What does a binder do with a lysine that sits in a strand among mostly greasy neighbours? That lysine is the most distinctive feature of the site we are going to study. It belongs to the C-terminal domain of a bacterial sugar fermentation stimulation protein, and our binder is a nanobody, a single antibody domain that makes contact mainly through three loops, CDR1, CDR2 and CDR3. Keep one caution in mind: the structures and the gains or losses described here all come from a model's calculations, and nothing has been measured at the bench.

The target chain: MRELLCRGKNCTLVENGIALFPDAVTARGLKHLVDFQQEIKGGHRAVMFYLIQRMDAEVFSPADMIDSAYSMELRKAVDNGLEILAYDVYLDLNKIYLNRKLPVRL

The nanobody we begin with: QVQLVESGGGSVQAGGSLRLSCAASGSTYSILAMGWFRQAPGKEREGVAALLVVDGTPYYANSVKGRFTVSLDNAKNTVYLQMNSLKPEDTALYYCAAVVLTAPIRPPEIEYNYWGQGTQVTVSA

Predicted starting complex, target first:
């Protein structure tokens, strides 16, 4: 049975209108990308969802200068079928409010 | 799928403390937020406290600020609600809930879509 697998990543770093992930080297985040690629090989659909908790971003990119291994693996994962979504959001007790979808620039 | 199991409810006298736990299992990768809700008899269910799982940013209802603390143990996928200075008005069935990302994503908002079965908190005068 084909399943849809999703992971959320919180993103609060914005530089010059660019939302960036991660804000520090993330072995855990890298492992998640590797795991998703195995699930895609197994016939599943995988989505990485970037929650941008800033309203001053125009685009999302991986943070090449902070964690190049993550950035390389993200690009590889997308080449292998990982889907990416980025939304700027705000939260309260009851809901996560999606404001708008941001373009993804790899 | 995500499963949520609450524990830690019980009876205490006013002024007392309780700590609720909510253990999440299953596809916990997709959890964006976890929260606590409560429902007293004859009342609507209301949000009590919540946090964003990624960074632990907490949110509280005004009626519990300064008395309740929500926290997360990422290693155990467990969210806690520390309830201090309890009042009879806090008597309710307390639910753990999660915002779990599923497709399709439905603007303009994502809601709590997984719920525990609840744990009773009773505060006597």

Residues are numbered in sequence along each chain, not by an antibody scheme. The lysine is target Lys95. In the starting design, Glu109 and Glu111 of CDR3 both form salt bridges with it. Around it lie target Phe49, Leu91, Ile96 and Leu98, which offer greasy surface, while target Asn10 offers a polar group, met by Asp55 of CDR2. This starting design is our first running best, and each candidate is compared with whichever design holds that place at the time.

## T102V

Does T102V, in CDR3, make this nanobody a weaker binder of the target? Yes, it is predicted to be weaker, so the starting design remains the running best. Thr102 makes only slight contact with target Leu4. The model cannot settle on a placement for Val102, so there are no new contacts to compare. Valine is about the same size as threonine but lacks its hydroxyl, and losing that polar group may matter. That is an inference, and the old contacts are too thin to confirm it.

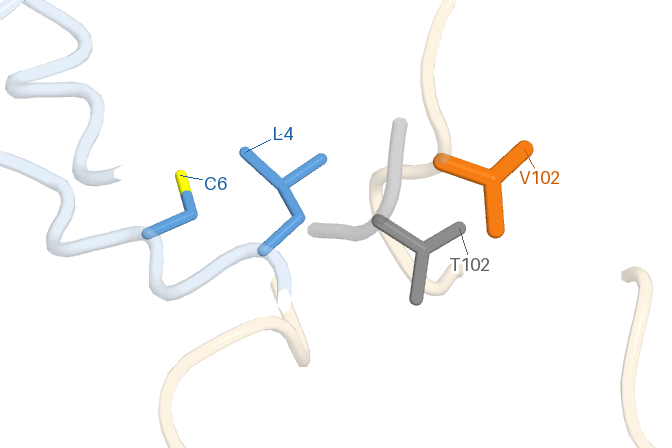
T102V in close-up, with the old side chain in gray, the new one in orange, and target residues Leu4 and Cys6 in blue. Dashes in these pictures mark polar contacts in a single prediction; the text follows the consensus of the predictions, so the two can differ.

## I110F

Does I110F, also in CDR3, improve binding, or is it a liability? Neither: predicted binding is about the same, and the running best is kept. Ile110 packs against target Leu98, and its backbone hydrogen-bonds with the backbone of target Ile96. Phe110 keeps that backbone bond and spreads over target Phe49, Ile96 and Leu98. Meanwhile, Tyr112 of the binder loses its hydrogen bond to the backbone of target Leu93. Perhaps the wider greasy contact and the lost bond offset each other.

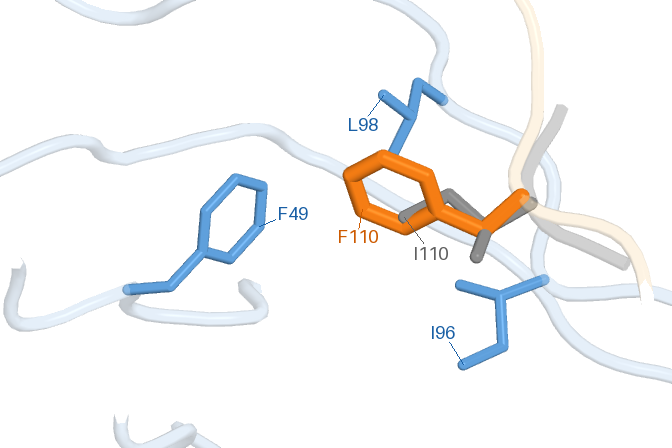
I110F in close-up, with target residues Phe49, Ile96 and Leu98.

## L32I/I105A

Would you expect L32I/I105A, one change in CDR1 and one in CDR3, to loosen the nanobody's hold on the target? Yes, the hold is predicted to loosen, and the running best does not change. Leu32 packs against target Ile96, and Ile105 covers target Phe49 and Leu85. Neither replacement is placed reliably. Alanine is much smaller than isoleucine and can cover less greasy surface, which may be part of the loss. Since the two changes arrive together, we cannot divide the blame.

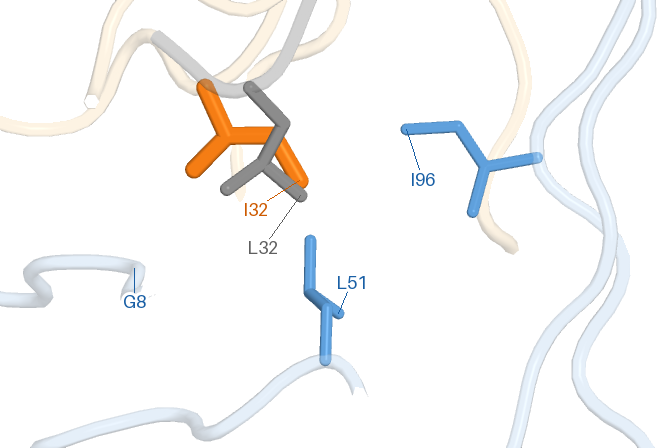
L32I in close-up, with target residues Gly8, Leu51 and Ile96.

## V54A/I105L

Tell me plainly whether V54A/I105L, in CDR2 and CDR3, helps or harms the nanobody's binding. It harms it, according to the prediction, and the running best stands. Val54 packs against target Asn10, while Ile105 rests on target Phe49 and Leu85. The new side chains have no dependable position in the model. Alanine offers less surface than valine, but leucine is as large as isoleucine, so lost bulk cannot explain both halves of this candidate. Which half does the damage remains open.

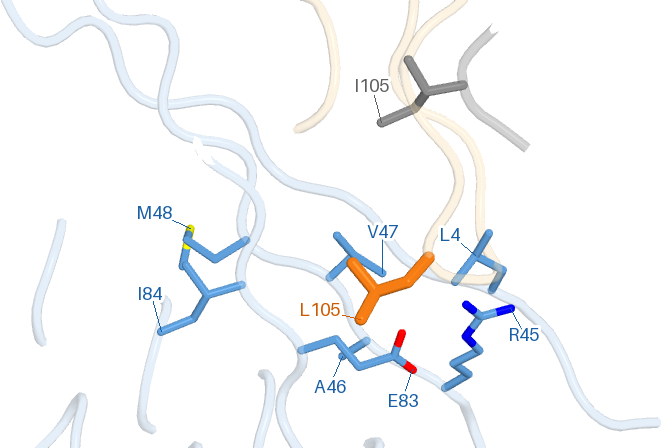
I105L in close-up, the variant laid onto the earlier design's pose, with target residues Leu4, Arg45, Ala46, Val47, Met48, Glu83 and Ile84.

## S30T/D55T

What happens to affinity for the target when S30T/D55T is introduced, in CDR1 and CDR2? Affinity is predicted to fall, and the running best carries on as before. Ser30 has only a light touch on target Cys6, whereas Asp55 hydrogen-bonds to target Asn10. With threonine at both positions, the model gives no trustworthy contacts. The loss of Asp55's bond to Asn10 is a reasonable suspect, but only a suspect, because Ser30 changes at the same time.

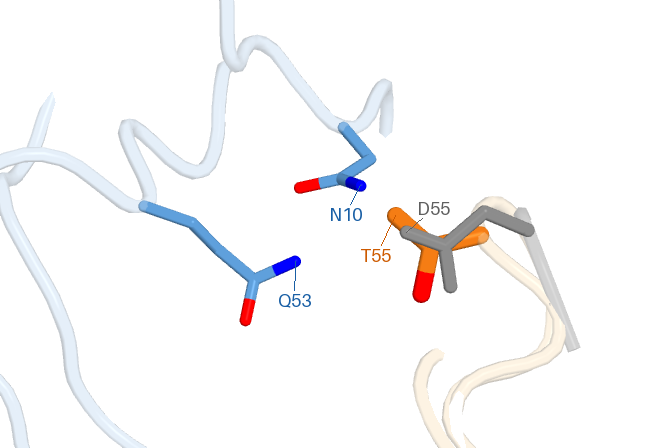
D55T in close-up, the variant laid onto the earlier design's pose, with target residues Asn10 and Gln53.

## Y112S

Does Y112S, near the end of CDR3, make this a weaker binder? Yes, weaker by prediction, so it is set aside. Here a single change is responsible. Tyr112 packs against target Asn94 and hydrogen-bonds to the backbone of target Leu93. Ser112 has no settled position. It still carries a hydroxyl, but it has no ring, and the likely cost is the broad aromatic surface that lay against Asn94.

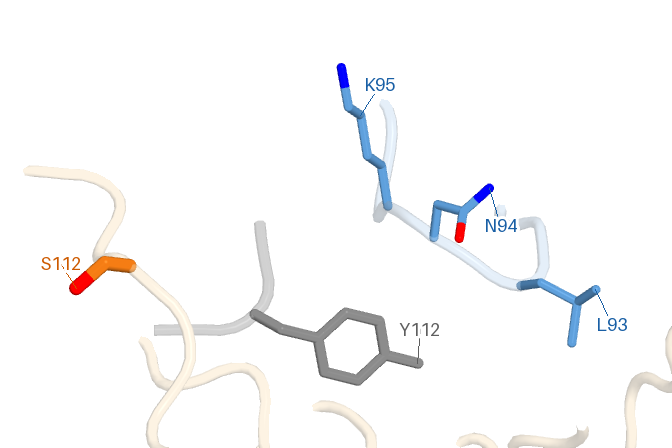
Y112S in close-up, the variant laid onto the earlier design's pose, with target residues Leu93, Asn94 and Lys95.

## Y29F/E109D

Does Y29F/E109D, in CDR1 and CDR3, improve binding, or is it a liability? It is a predicted liability, and the running best holds its place. Tyr29 packs against target Arg7. Glu109 packs on target Lys95 and Tyr97 and forms a salt bridge with Lys95. Both changes look modest: phenylalanine lacks tyrosine's hydroxyl, and aspartate keeps the negative charge on a shorter side chain. Neither new residue is confidently placed, so the contacts do not tell us which one matters.

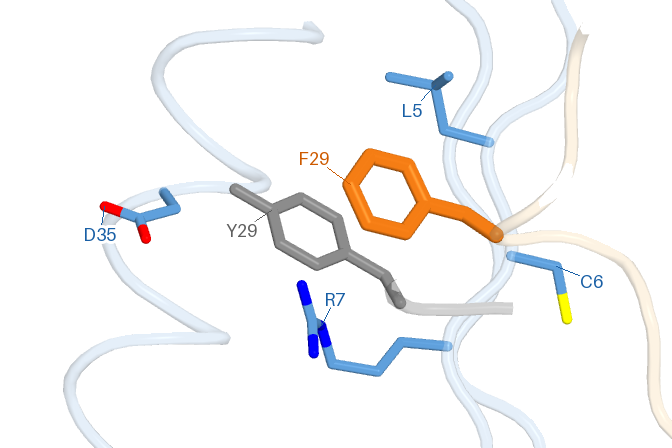
Y29F in close-up, with target residues Leu5, Cys6, Arg7 and Asp35.

## Y112Q

Would you expect Y112Q to loosen the hold on the target? Yes, it is predicted to loosen, and the running best remains in force. We are back at the tyrosine that packs against target Asn94 and bonds to the backbone of target Leu93. Glutamine is polar and considerably larger than serine, yet it too lacks a ring, and the model finds no reliable place for it. Polarity and moderate size do not seem to be enough here. The shared loss of the aromatic ring is the simplest inference.

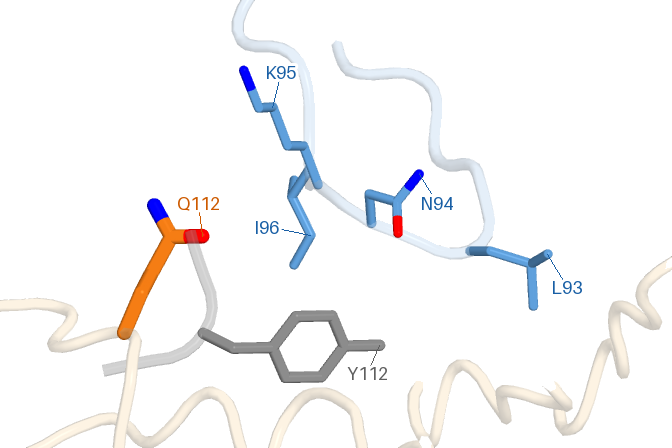
Y112Q in close-up, the variant laid onto the earlier design's pose, with target residues Leu93, Asn94, Lys95 and Ile96.

## S30L/L101I

Tell me plainly whether S30L/L101I, in CDR1 and CDR3, helps or harms. It harms predicted binding, and the candidate is not carried forward. Ser30 only grazes target Cys6, while Leu101 packs on Cys6 and on target Phe49. Leucine at 30 replaces a small polar residue with a larger greasy one; isoleucine at 101 keeps the greasy character but changes its shape. With both replacements left unplaced, the contacts cannot say which change is at fault.

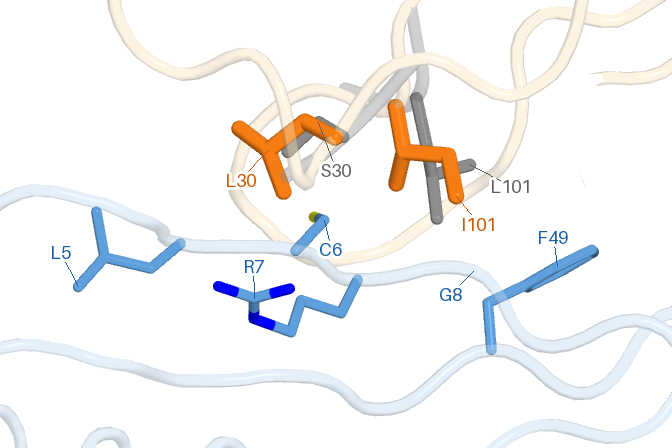
S30L and L101I in close-up, the variant laid onto the earlier design's pose, with target residues Leu5, Cys6, Arg7, Gly8 and Phe49.

## V99I

What happens to affinity when V99I is introduced at the start of CDR3? Affinity is predicted to rise, and this candidate becomes the new running best. Val99 packs on target Ile96. Ile99 keeps that contact and adds packing on target Lys95. The likely reason is size: isoleucine is a slightly larger greasy residue and covers a little more of the target. Notice what is given up, too. Tyr112 no longer hydrogen-bonds to the backbone of target Leu93, yet the prediction still improves.

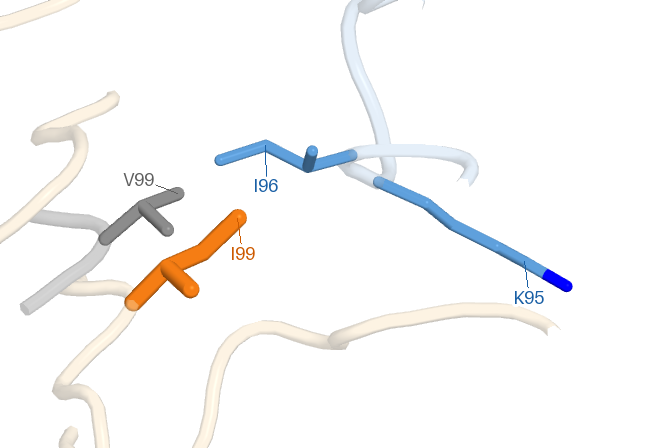
V99I in close-up, with target residues Lys95 and Ile96.

## D55E/Y112L

Does D55E/Y112L, in CDR2 and CDR3, make the nanobody a weaker binder? Yes, far weaker by prediction, so the design with Ile99 stays as the running best. In that design, Asp55 hydrogen-bonds to target Asn10 and packs against it, and Tyr112 packs on target Asn94. Glutamate keeps the charge on a longer side chain; leucine keeps greasy bulk but has no ring. Neither settles in the model. Loss of the tyrosine ring may contribute, but the paired change prevents a firm verdict.

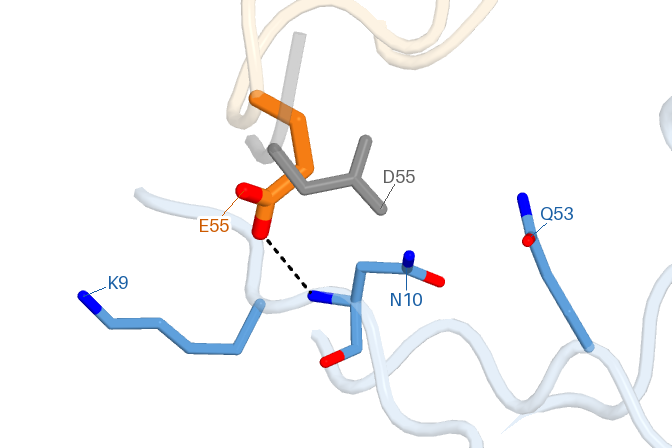
D55E in close-up, with target residues Lys9, Asn10 and Gln53.

## L101I/Y112D

Does L101I/Y112D, two changes in CDR3, improve binding, or is it a liability? It is a large predicted liability, and the running best is untouched. Leu101 packs on target Cys6 and Phe49, and Tyr112 on target Asn94. The replacements have no confident placement. Aspartate is small, charged and without a ring, so it is a poor substitute for tyrosine's packing surface. That is a plausible part of the loss, although the change at 101 may also weigh in.

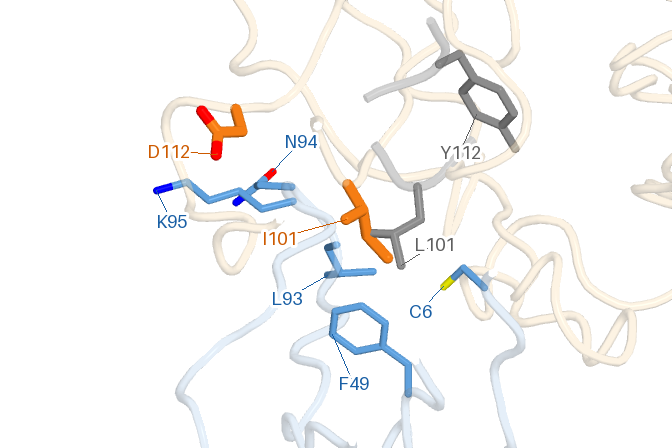
L101I and Y112D in close-up, with target residues Cys6, Phe49, Leu93, Asn94 and Lys95.

## D55E/Y59V

Would you expect D55E/Y59V, both in CDR2, to loosen the hold? Yes, it loosens greatly in the prediction, and the running best survives. This time we can see the new contacts. Val59 packs on target Leu91, Asp92 and Leu93, where Tyr59 had packed on Leu91 alone. Leu52 also gains target Gln53 and Ile96. But Glu55 only brushes target Thr12 and Gln53, and the bond to target Asn10 is gone. Losing that polar partner may outweigh the gains, though the pair cannot prove it.

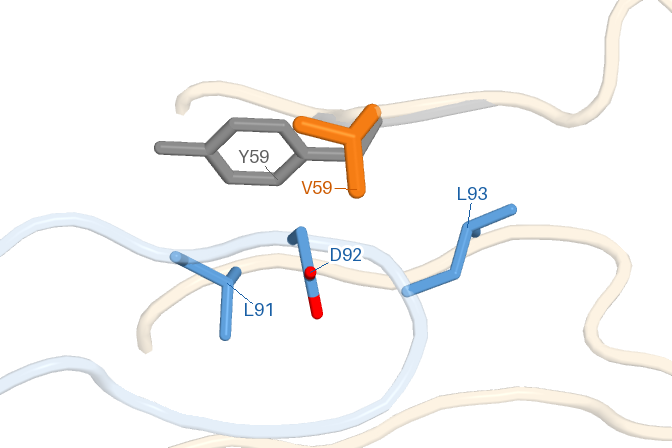
Y59V in close-up, the old binder laid onto the new pose, with target residues Leu91, Asp92 and Leu93.

## S30K/L32Y

Tell me plainly whether S30K/L32Y, both in CDR1, helps or harms. It helps, and by a large margin in the prediction, so it becomes the new running best. Leu32 packed on target Phe49 and Ile96. Tyr32 packs on target Gly8, Asn10, Leu51 and Ile96, and hydrogen-bonds to Asn10. Lys30, by contrast, makes only light contact with target Leu4 and Cys6, and the former backbone-to-backbone hydrogen bond between Ser30 and Cys6 is lost. Tyrosine's mix of ring and hydroxyl suits a surface that is partly greasy and partly polar, so it is the likelier source of the gain. The pair alone does not settle the matter.

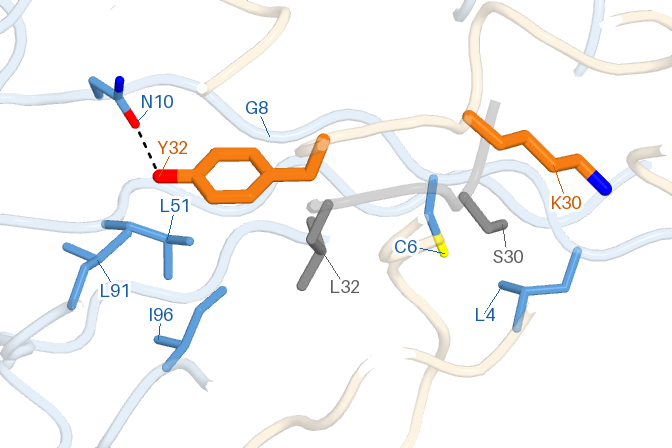
S30K and L32Y in close-up, with target residues Leu4, Cys6, Gly8, Asn10, Leu51, Leu91 and Ile96.

## T102D

What happens to affinity when T102D is introduced in CDR3? It is predicted to fall steeply, and the running best is retained. Thr102 lightly touches target Leu4, Cys6 and Phe49; Asp102 lightly touches only Cys6 and Phe49. Tyr112 regains its hydrogen bond to the backbone of target Leu93, while Tyr59 loses one to target Gln53. These shifts are small beside the size of the drop. A negative charge near greasy residues may be unwelcome, but uncharged valine also did worse here, so charge cannot be the whole account.

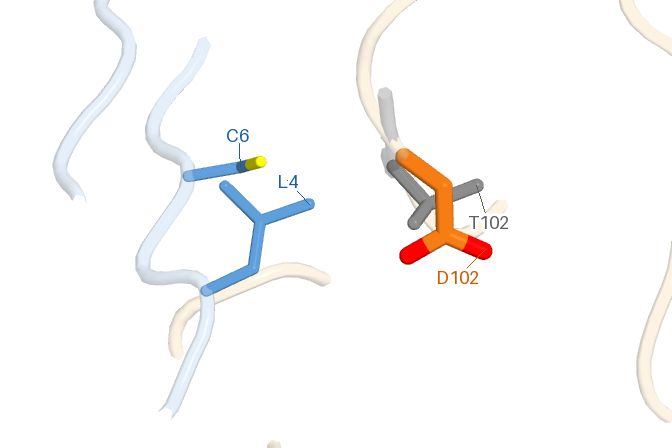
T102D in close-up, with target residues Leu4 and Cys6.

## I99M/R106E

Does I99M/R106E, both in CDR3, make this a weaker binder? Yes, weaker by prediction, and the running best is unchanged. Ile99 packs on target Ile96; Met99 packs there and on target Lys95 as well. Position 106 has no steady contact with the target, either as arginine or as glutamate. Glu111 even gains packing on Lys95. On paper the contacts look no poorer, so they do not explain the loss, and we cannot tell which change causes it.

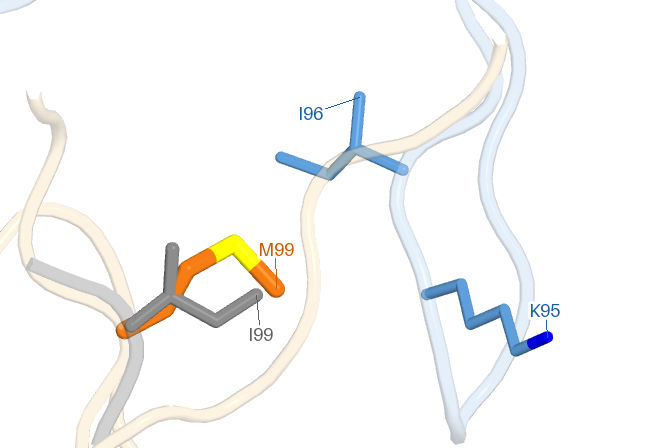
I99M in close-up, with target residues Lys95 and Ile96.

## K30S/E109S

Does K30S/E109S, in CDR1 and CDR3, improve binding, or is it a liability? It improves predicted binding, and the result is the new running best. Lys30 had made only glancing contacts. Ser30 packs on target Cys6 and its side chain hydrogen-bonds to the Cys6 backbone. At 109 the salt bridge with target Lys95 disappears, leaving Ser109 with light touches on Lys95, Ile96, Tyr97 and Leu98. Yet Glu111 now packs on Lys95, Tyr32 adds target Leu91, and Tyr59 adds target Asp92. Perhaps one acid is enough for one lysine, but the credit cannot be split between the two serines.

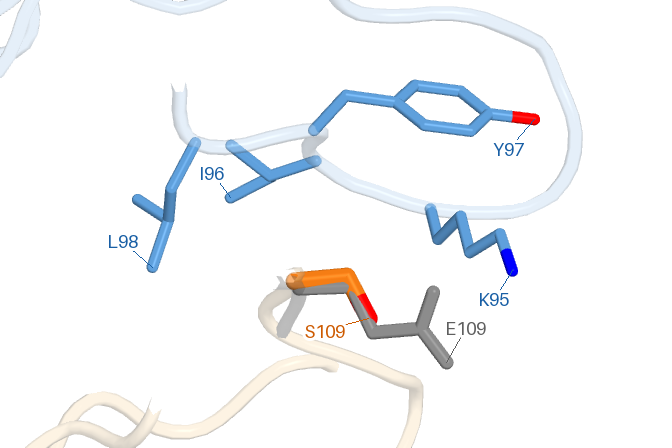
E109S in close-up, with target residues Lys95, Ile96, Tyr97 and Leu98.

## Y32S/R106L

Would you expect Y32S/R106L, in CDR1 and CDR3, to loosen the hold? Yes, very much so in the prediction, and the running best is kept. Tyr32 hydrogen-bonds to target Asn10 and packs on Asn10, Leu51, Leu91 and Ile96. Ser32 merely grazes Leu51 and Ile96. Leu106 does pack on target Phe49, Tyr87 and Leu98, but Ile105 loses its packing on those same three residues. Serine is too small to replace tyrosine's surface, which probably accounts for part of the fall.

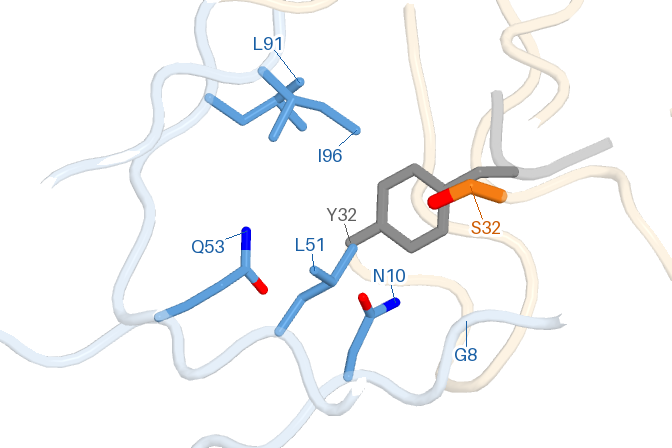
Y32S in close-up, with target residues Gly8, Asn10, Leu51, Gln53, Leu91 and Ile96.

## Y32M

Tell me plainly whether Y32M helps or harms. It harms predicted binding badly, and the running best stands. With only one residue altered, the loss can be assigned to position 32. Met32 has greasy bulk and packs on target Phe49 and Leu51, but it gives up the hydrogen bond to target Asn10 and the packing on Asn10, Leu91 and Ile96. Size alone evidently does not replace tyrosine; its combination of aromatic ring and polar hydroxyl seems to be what counts.

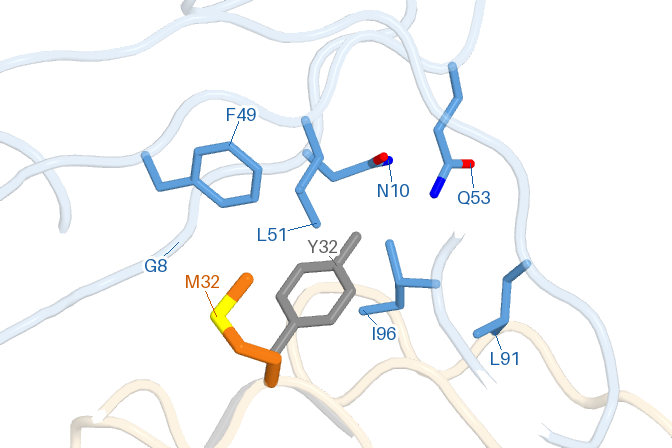
Y32M in close-up, with target residues Gly8, Asn10, Phe49, Leu51, Gln53, Leu91 and Ile96.

## What this target wants from a binder

The best design overall is the one that came from K30S/E109S. It differs from the starting nanobody by L32Y, V99I and E109S, with Ser30 back in its original place, and it is predicted to bind far better than the start.

The best design in full: QVQLVESGGGSVQAGGSLRLSCAASGSTYSIYAMGWFRQAPGKEREGVAALLVVDGTPYYANSVKGRFTVSLDNAKNTVYLQMNSLKPEDTALYYCAAIVLTAPIRPPSIEYNYWGQGTQVTVSA

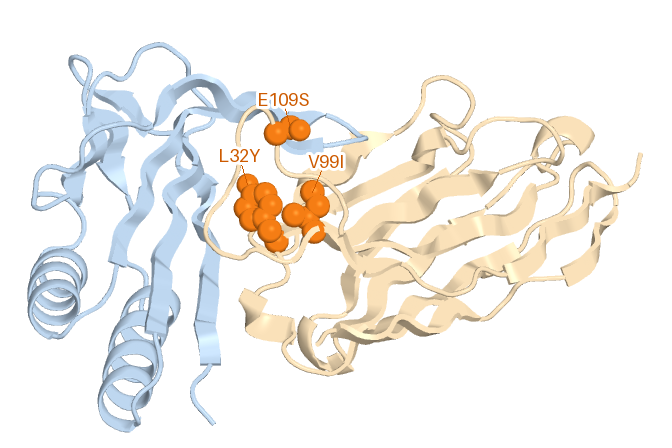
The whole final complex, with the target in pale blue, the binder in pale orange, and the side chains that differ from the start as orange spheres.

So what do the predictions favor? Above all, a tyrosine at 32, able to pack across target Leu51, Leu91 and Ile96 while hydrogen-bonding to Asn10. Replacing it with methionine alone is costly, and serine fares badly in a paired change. At 112 they favor another tyrosine, packed on target Asn94. Serine and glutamine each fail there alone, and leucine and aspartate fail in pairs. Its hydrogen bond to the Leu93 backbone seems less essential, since V99I improves the prediction without it.

At 99, isoleucine is favored over valine; methionine is doubtful, having been tried only alongside another change. Threonine at 102 is best left alone, as both valine and aspartate do worse, for reasons the contacts leave unclear. Position 110 is more forgiving: isoleucine and phenylalanine come out about equal, and both keep the backbone bond to target Ile96.

Other lessons are more tentative because the changes came in pairs. Aspartate at 55, facing target Asn10, looks worth keeping, as do leucine at 101 and isoleucine at 105 on the greasy surface around Phe49. Serine at 30 suits the Cys6 backbone. For target Lys95, Glu111 still supplies a salt bridge in the best design, and a second acid at 109 appears unnecessary. The predictions warn most clearly against trading away the aromatic rings at 32 and 112, even for side chains that are greasy or polar in their own right.